Side-chain substitutions in a minibinder against a Lachnellula DUF5071 protein

The target was a DUF5071 domain-containing protein from Lachnellula, possibly just one domain of it.

Target sequence: MSSHSTTLTSSQKALLPKDKHDSPAIAHLSTLPESAIAPLVPELLTWIQDINWPISALAARFLLQYPHLLVVPVRGILLGDDGEWKHNCLVYLVDEMPLEQQRVLRSAVERIAESPTGGDREFESDEVARIILEKVR

Its site was mostly helical, mixing aromatics (W47, W53, Y92, F123), acids (D50, D82, E84, D95, E122, E124, E127), polar residues (T46, Q49, N52, H87, N88) and the basic K20.

The 84-residue binder started as: RGRRRLTPEELQRFIDKLIARAKRQLNYNRRRTGRPLLDDDEVRERNRFIAREHLRLKVERLRRRGDDDDLPDDDQVDEVREEL

Backbone model:
């Protein structure tokens, strides 16, 4: 029986931004191989929770270099109940991804468009979802 | 719990920050899609719904990141919902 842990080691945690101003950490991540990035993706996505944080745009642009790594964790966010995080993922990640990854995320995006929560409506995420769906076949 | 209660001026600054953040976020998408931008009054009216649904979550994540020293306590979170 196998199990997979997403618990990060101390050296992996040291690669993550220390605070909302730690843009050097994002720059350093750009020098690392994908195998070092993959386990960090879920935690890096937490920096998208508030797009007003200084490093959030940098984190989003960095993550978009690895759209194949984003699909699973982003689907989890889109199916959750954090309206602001969901909205930011739609706008800054899903809408900017290659069409292939947008198609894989289609059902999660459709739920937001067709059955929005109160938070989805407050952030106009149902409208963003419909724009994305117009691009996806 | 354990946080100090904000003064009325501090609370108003927090509310103003929330409105400014919401305005930037909504208008980013509206600008991208060629839709009319929201003004401060329109954002304030919409922000009442944001406070109802997400204010507690928003404050909690700001606390975790050590973002703002002047965050409302739990009792004030409930009070702010009526002002947003």
């Amino acid at each position: 029986m196998s199990s997979h842990s997403t618990t990060l080691t101390s050296s992996q945690k040291a690669l993550l931004p220390k605070d909302k101003h730690d843009s050097p950490a994002i720059a350093h991540l750009s020098t690392l191989p994908e195998s070092a990035i993959a386990p960090l993706v879920p935690e890096l996505l937490t920096w998208i929770q508030d797009i007003n944080w200084p490093i959030s745009a940098l984190a989003a642009r960095f993550l978009l270099q690895y759209p194949h790594l984003l699909v699973v964790p982003v689907r989890g966010i889109l199916l959750g109940d954090d309206g602001e995080w969901k909205h930011n993922c739609l706008v800054y990640l899903v809408d900017e991804m290659p069409l292939e990854q947008q198609r894989v995320l289609r059902s999660a995006v459709e739920r937001i468009a067709e059955s929005p929560t109160g938070g989805d409506r407050e952030f106009e995420s149902d409208e963003v979802a419909r724009i994305i769906l117009e691009k996806v076949r | 719990r354990g946080r100090r209660r904000l003064t009325p001026e501090e609370l108003q600054r927090f509310i103003d920050k929330l409105i400014a953040r919401a305005k930037r976020q909504l208008n980013y998408n509206r600008r991208r899609t060629g839709r009319p931008l929201l003004d401060d009054d329109e954002v304030r009216e919409r922000n009442r719904f944001i406070a109802r649904e997400h204010l507690r979550l928003k404050v909690e994540r700001l606390r975790r990141r050590g973002d703002d020293d002047d965050l409302p306590d739990d009792d004030q979170v409930d009070e702010v919902r009526e002002e947003l």

Every structure and binding effect here was computed rather than measured. Each variant was built on the baseline, meaning the best design so far, and all substitutions were in the binder.

R35E+L57H+R65Y was predicted to impair binding. Loop residue R35 had formed salt bridges with target E124 and E127, which glutamate would probably repel. On helix 2, L57 had rested on target D82, while R65 hydrogen-bonded to target T46 and lay against W47 and W53. The variant could not be placed reliably, so its new contacts were unknown.

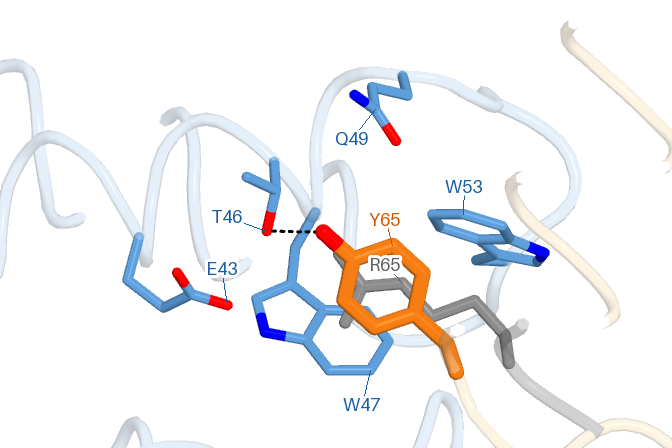
R65Y near target T46, W47 and W53, with the old side chain gray, the new one orange and target residues blue. Each close-up shows one of several predicted models, with close polar atoms joined by dashes; the discussion ignores those that don't recur across predictions.

L26Y+L62H+D68W was computed to be unfavorable for binding. L26 on helix 1 had touched target F123 and E124, L62 on helix 2 had touched target W53, and loop residue D68 had grazed target K20. Polar groups may have suited the leucine sites poorly, but no dependable model showed this.

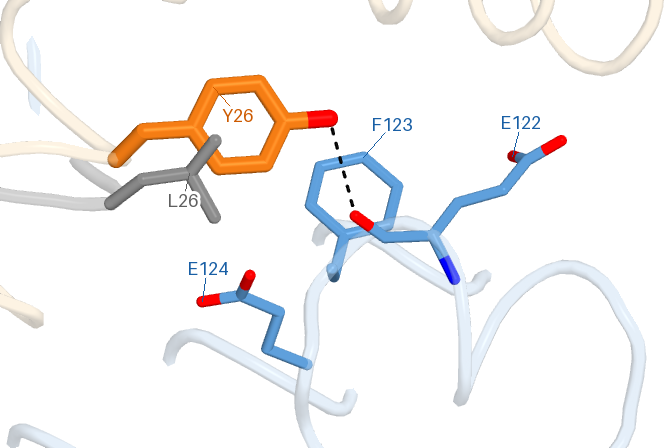
L26Y near target E122, F123 and E124.

With L26F+L62I present, the binder's predicted hold loosened. Both side chains stayed hydrophobic, so altered shape against target F123 or W53 was a possible cause. The binding geometry was uncertain, and neither substitution could be singled out.

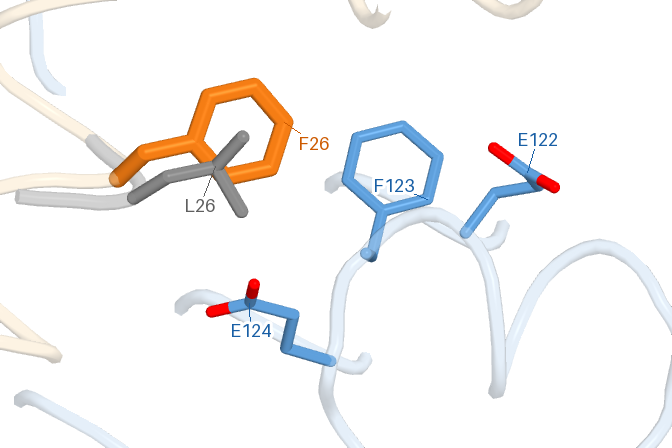
L26F near target E122, F123 and E124.

For predicted binding, F49H+R64L was strongly detrimental. These helix 2 residues had only brushed target E122 and Q49, respectively. Such marginal contacts did not explain the loss, and the variant had no trustworthy placement.

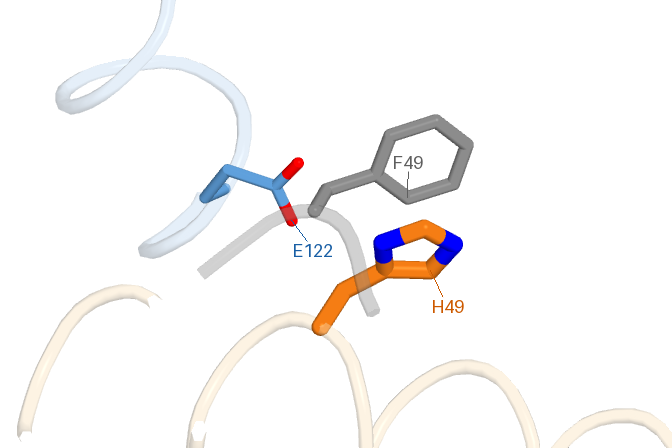
F49H near target E122.

L26M+F49Q+R65Y was a predicted regression from the baseline, again without a reliable complex. Methionine offered target F123 a more flexible partner, and glutamine removed a ring near target E122. Tyrosine could in principle stack on the target's tryptophans, but lacked R65's charge and flexible reach.

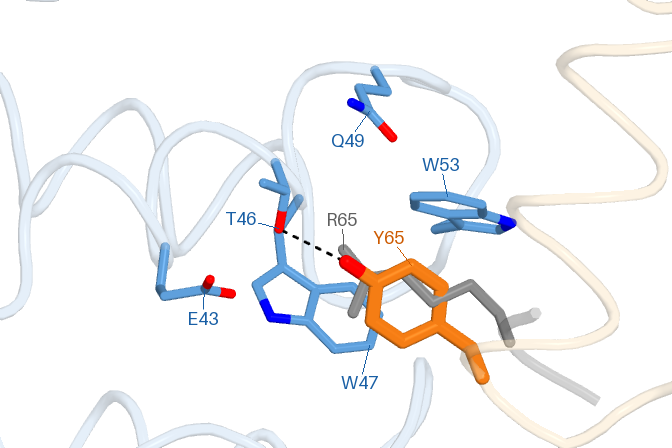
R65Y near target T46, W47 and W53.

Against the baseline, Q25K+I50K lost heavily on predicted affinity. Q25 on helix 1 had hydrogen-bonded to target H87 and N88 and touched F123, while I50 on helix 2 lay against target E122. Lysine cannot accept hydrogen bonds as an amide does, and both charges may have been awkward to bury, though the geometry was unresolved.

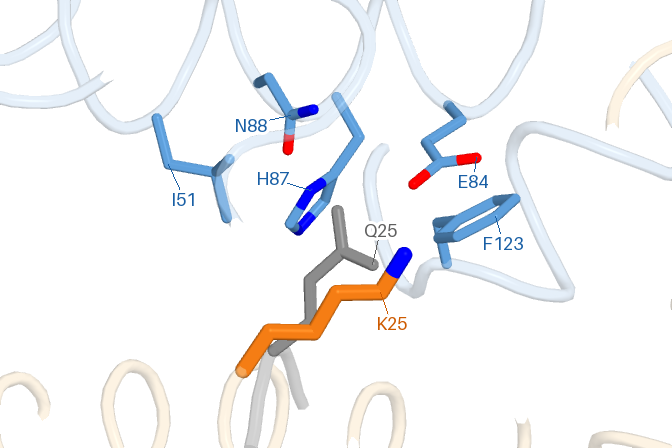
Q25K, laid onto the earlier design's pose, near target H87, N88 and F123.

R35S+R46K+D67S was predicted to impair binding severely. The serines removed the charges that had paired R35 with target E124 and E127, and loop residue D67 with target K20. Lysine kept the charge that helix 2's R46 had offered target E124. Lost salt bridges were a plausible cause, with no firm model to check.

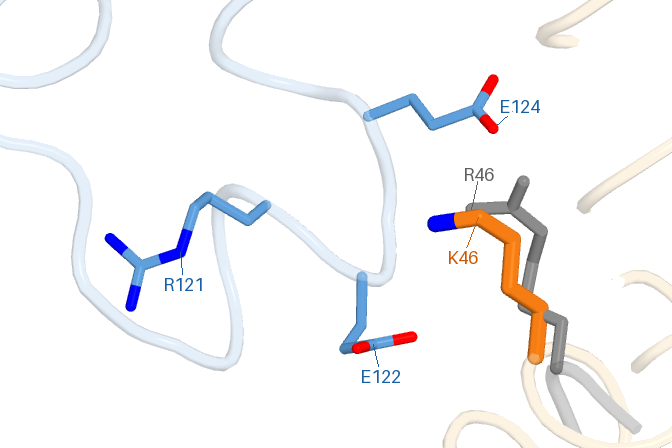
R46K near target R121, E122 and E124.

L6M+N47L was computed to be favorable for binding and became the baseline. Neither position, in the N-terminal loop and helix 2 respectively, touched the target consistently before or after. Elsewhere, L26 lost contact with target E124, and R61 lost its salt bridge to target E84. Contacts did not explain the gain, although leucine favors helices more than asparagine and might have steadied the fold.

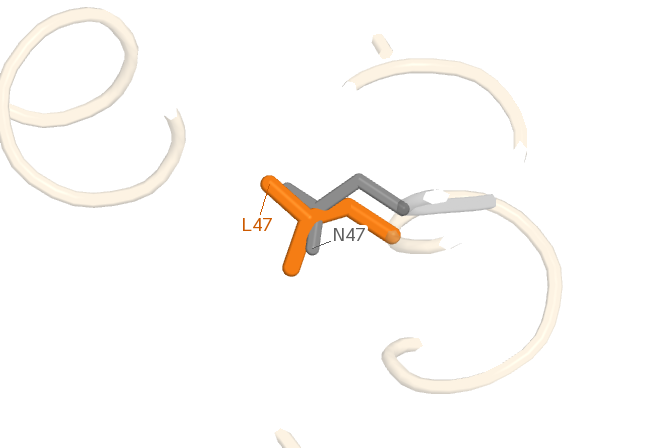
N47L, with no target residue close enough to be drawn.

With L26F+D74E present, the modelled hold loosened sharply and no convincing complex emerged. L26 had lain against target F123, while D74 on helix 3 had no lasting target contact. Extra bulk at 26 or an indirect effect from 74 could have been responsible.

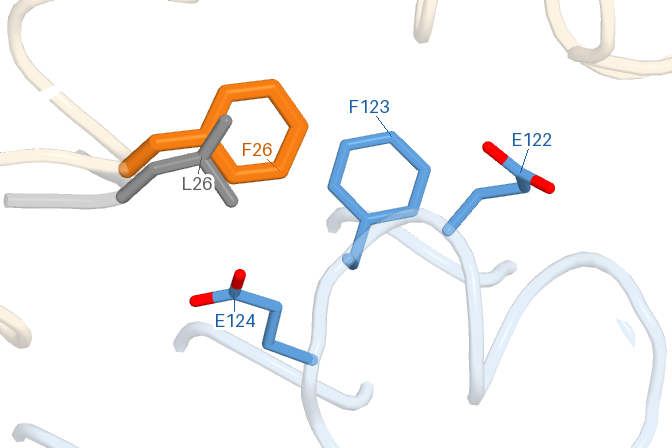
L26F near target E122, F123 and E124.

For predicted binding, R24Q+Q25H+L62V was highly detrimental. R24 on helix 1 had hydrogen-bonded to target N52, Q25 to target N88, and L62 had touched target W53. Shorter side chains at 24 and 62 and a rigid ring at 25 may have missed those partners, but their positions were uncertain.

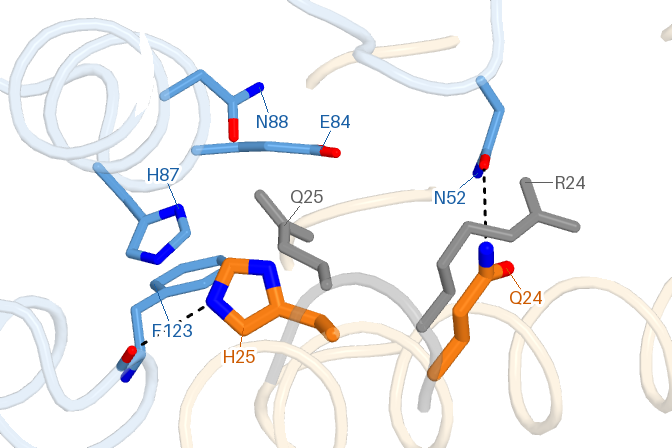
R24Q and Q25H near target N52, H87, N88 and F123.

R30L+R35D+I50E was a large predicted regression. R30 on helix 1 and R35 had both paired with target E124, and I50 had packed against target E122 and F123. Removing positive charges and adding acids beside this acidic patch probably caused repulsion, and the binder had no dependable placement.

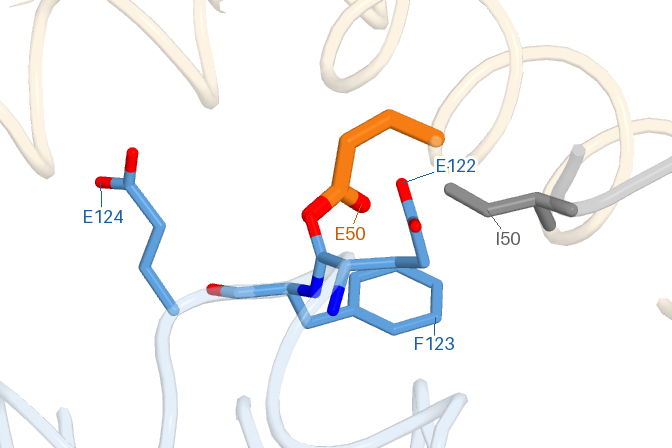
I50E, laid onto the earlier design's pose, near target E122, F123 and E124.

Against the baseline, R21D+L26F+R46K won on predicted affinity and was carried forward. On helix 1, D21 touched target N52 as R21 had, and F26 covered target E124 as well as F123. K46 kept the salt bridge to target E124 but gave up arginine's packing there and its hydrogen bond to the target's E122 backbone. Elsewhere, N29 bonded to target H87, H54 met target F123 and D68 paired with target K20, while Q25 left F123. The broader ring may have helped, but L26F and R46K had each appeared in losing variants, so credit belonged to the combination.

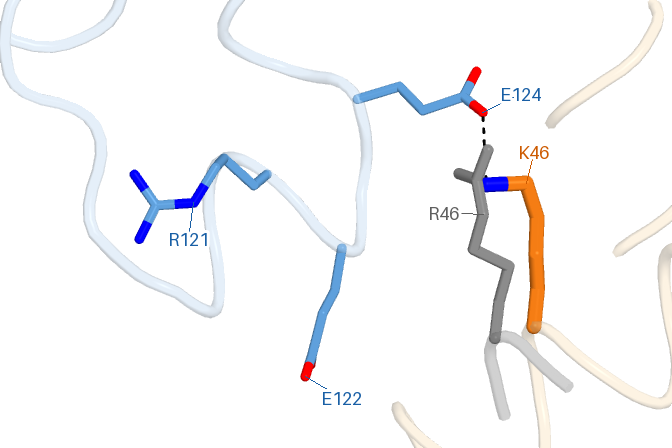
R46K near target R121, E122 and E124.

D21S+L62E+E82D was predicted to improve binding and became the baseline. S21 turned simple contact with target N52 into a hydrogen bond. L62 had by then only skimmed target K20 and W53, whereas E62 formed a salt bridge with the first and a hydrogen bond with the second. That pairing plausibly outweighed the like charge of nearby target D50. Binder position 82 on helix 3 stayed off the interface. Q25 also regained a bond to target H87, and D68 lost its pairing with target K20.

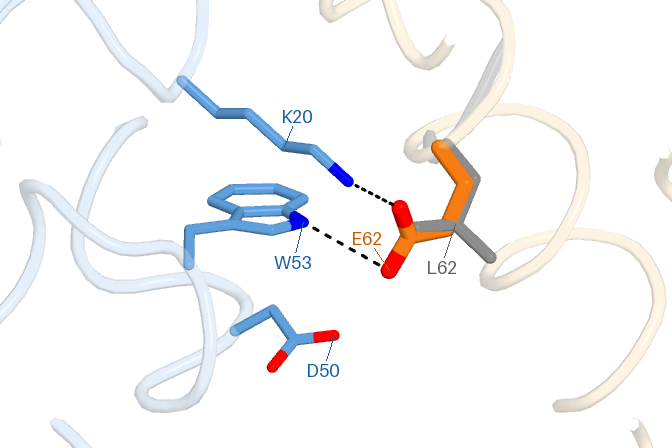
L62E near target K20, D50 and W53.

L11R+K46R+R81Y was computed to be unfavorable for binding. Positions 11 and 81, on helices 1 and 3, had no stable target contacts either way. R46 kept the salt bridge to target E124 but lacked lysine's packing on it. N29 lost its bond to target H87, although S21 gained a backbone bond to target N52.

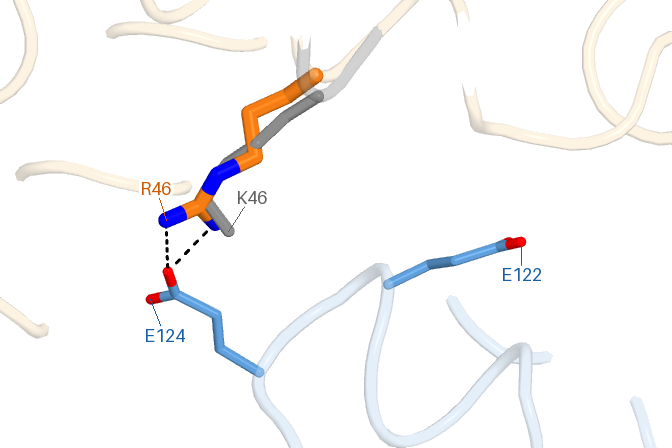
K46R near target E122 and E124.

With K46R+E60R present, the predicted hold weakened greatly. R46 kept lysine's contacts and added a bond to the target's E122 backbone, while position 60 on helix 2 remained off the interface, so local contacts did not explain the drop. Helix 1 may have shifted: Q25 traded its bond to target H87 for packing on E84 and F123, F26 left target E124, and T33 left target I131.

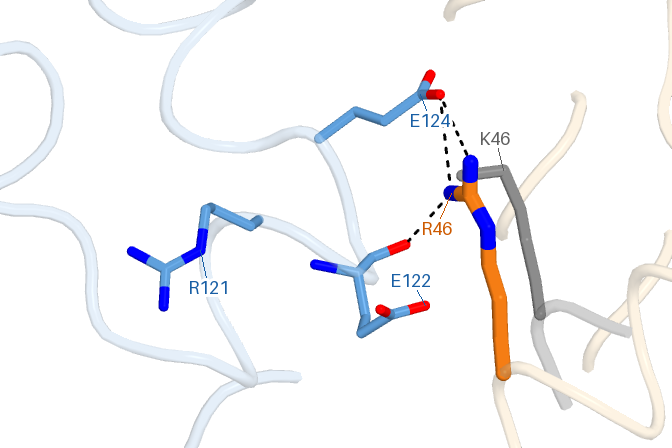
K46R near target R121, E122 and E124.

For modelled binding, Q12R+K46R+K58R was very detrimental. Position 12 on helix 1 made no lasting target contact, and R46 retained only the salt bridge to target E124. K58 on helix 2 had bridged target D50 and E84, but R58 reached only E84, suggesting that lysine fitted better between the acids. Among other shifts, F26 left target E124 and Q25 lost its packing on target H87.

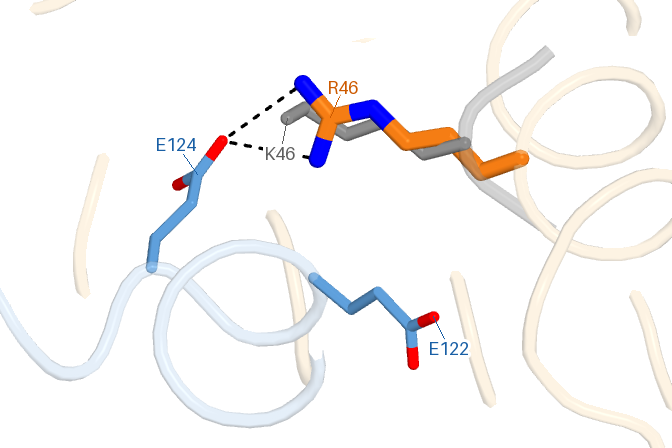
K46R near target E122 and E124.

S21L+F26L+R65F was a steep predicted regression, with no reliable complex. Leucine removed the hydroxyl that had bonded to target N52 and shrank the side chain against target F123 and E124. Phenylalanine could not reproduce R65's side-chain hydrogen bonding to target T46.

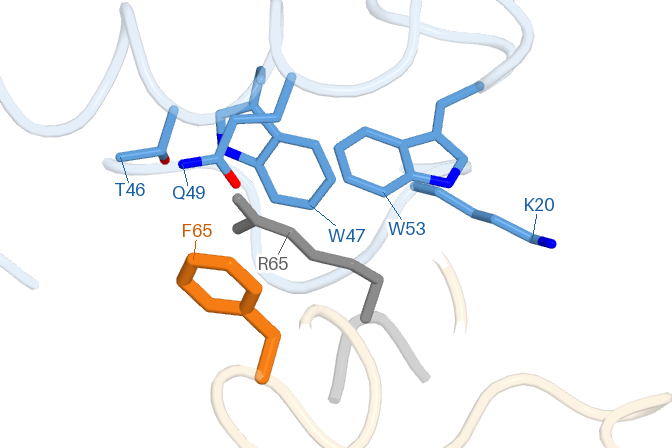
R65F, laid onto the earlier design's pose, near target K20, T46, W47 and W53.

Against the baseline, R30E+L57R+K58R lost badly on predicted affinity. R30E put an acid where a salt bridge to target E124 had been, probably causing repulsion. L57 had only grazed target D82, and K58R again altered the link to target D50 and E84. No dependable geometry showed what the arginines did.

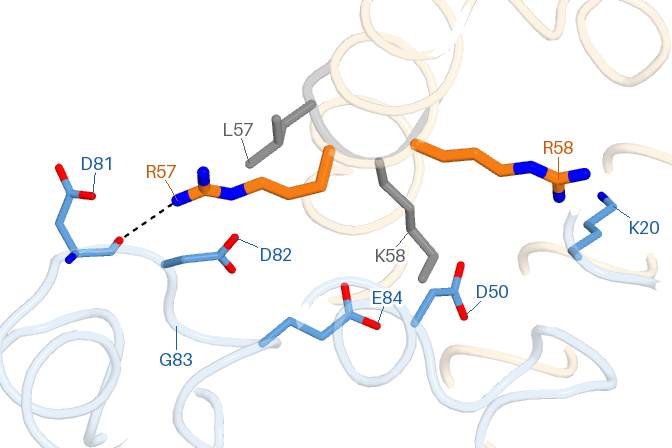
L57R and K58R near target D50, D82 and E84.

K46E+F49Y+R65K was predicted to impair binding greatly, and the complex was uncertain. K46E reversed another charge facing target E124, while F49Y added a hydroxyl near target E122. K65 stayed positive but lacked arginine's flat guanidinium, which likely suited both bonding to target T46 and lying against W47 and W53.

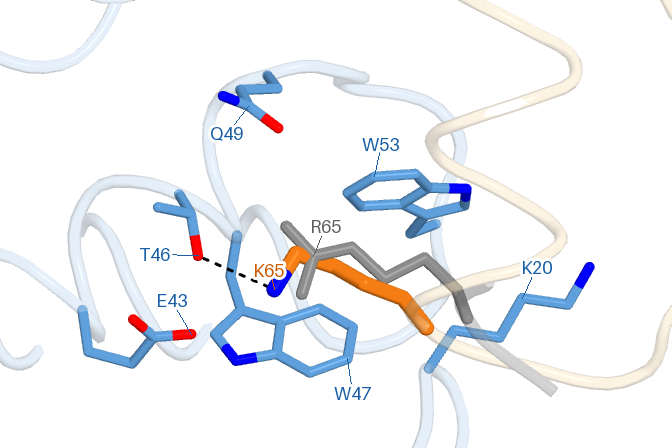
R65K, laid onto the earlier design's pose, near target T46, W47 and W53.

The best design carried L6M+R21S+L26F+R46K+N47L+L62E+E82D. It was predicted to bind far better than the start, with a confidently modelled interface.

Final sequence: RGRRRMTPEELQRFIDKLIASAKRQFNYNRRRTGRPLLDDDEVREKLRFIAREHLRLKVERERRRGDDDDLPDDDQVDEVRDEL

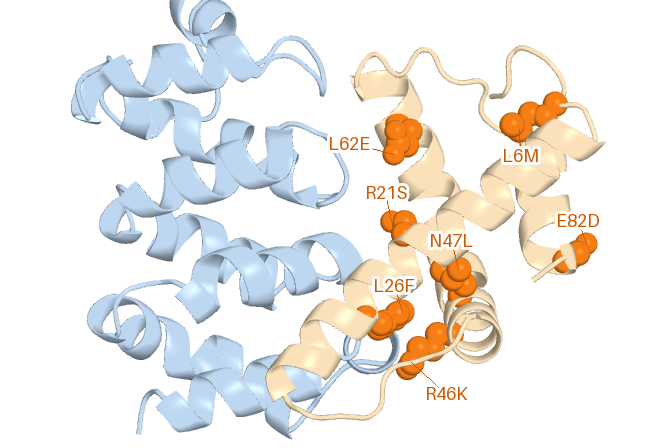
The final complex, with the target pale blue, the binder pale orange and side chains that differ from the start as orange spheres.

The predictions favored positive binder residues facing the target's acids: R30, R35 and K46 at E124, R32 at D95, K58 between D50 and E84, and R61 at D82. Around target F123 they favored packing from F26, I50 and H54, with Y28 against target V91 and Y92 and T33 against I131. Hydrogen bonds came from S21 and R24 to target N52, and from Q25 and N29 to the target's H87/N88 patch. At the other end, the preferred arrangement had R65 against target T46, W47 and W53, with acids at 62 and 67 facing target K20.

The predictions argued against acids at binder positions 30, 35 and 46, charge at 50, replacing Q25 or R65, and swapping the final lysines at 46 and 58 for arginine. Since every variant combined substitutions, these preferences were inferences, and none was established alone.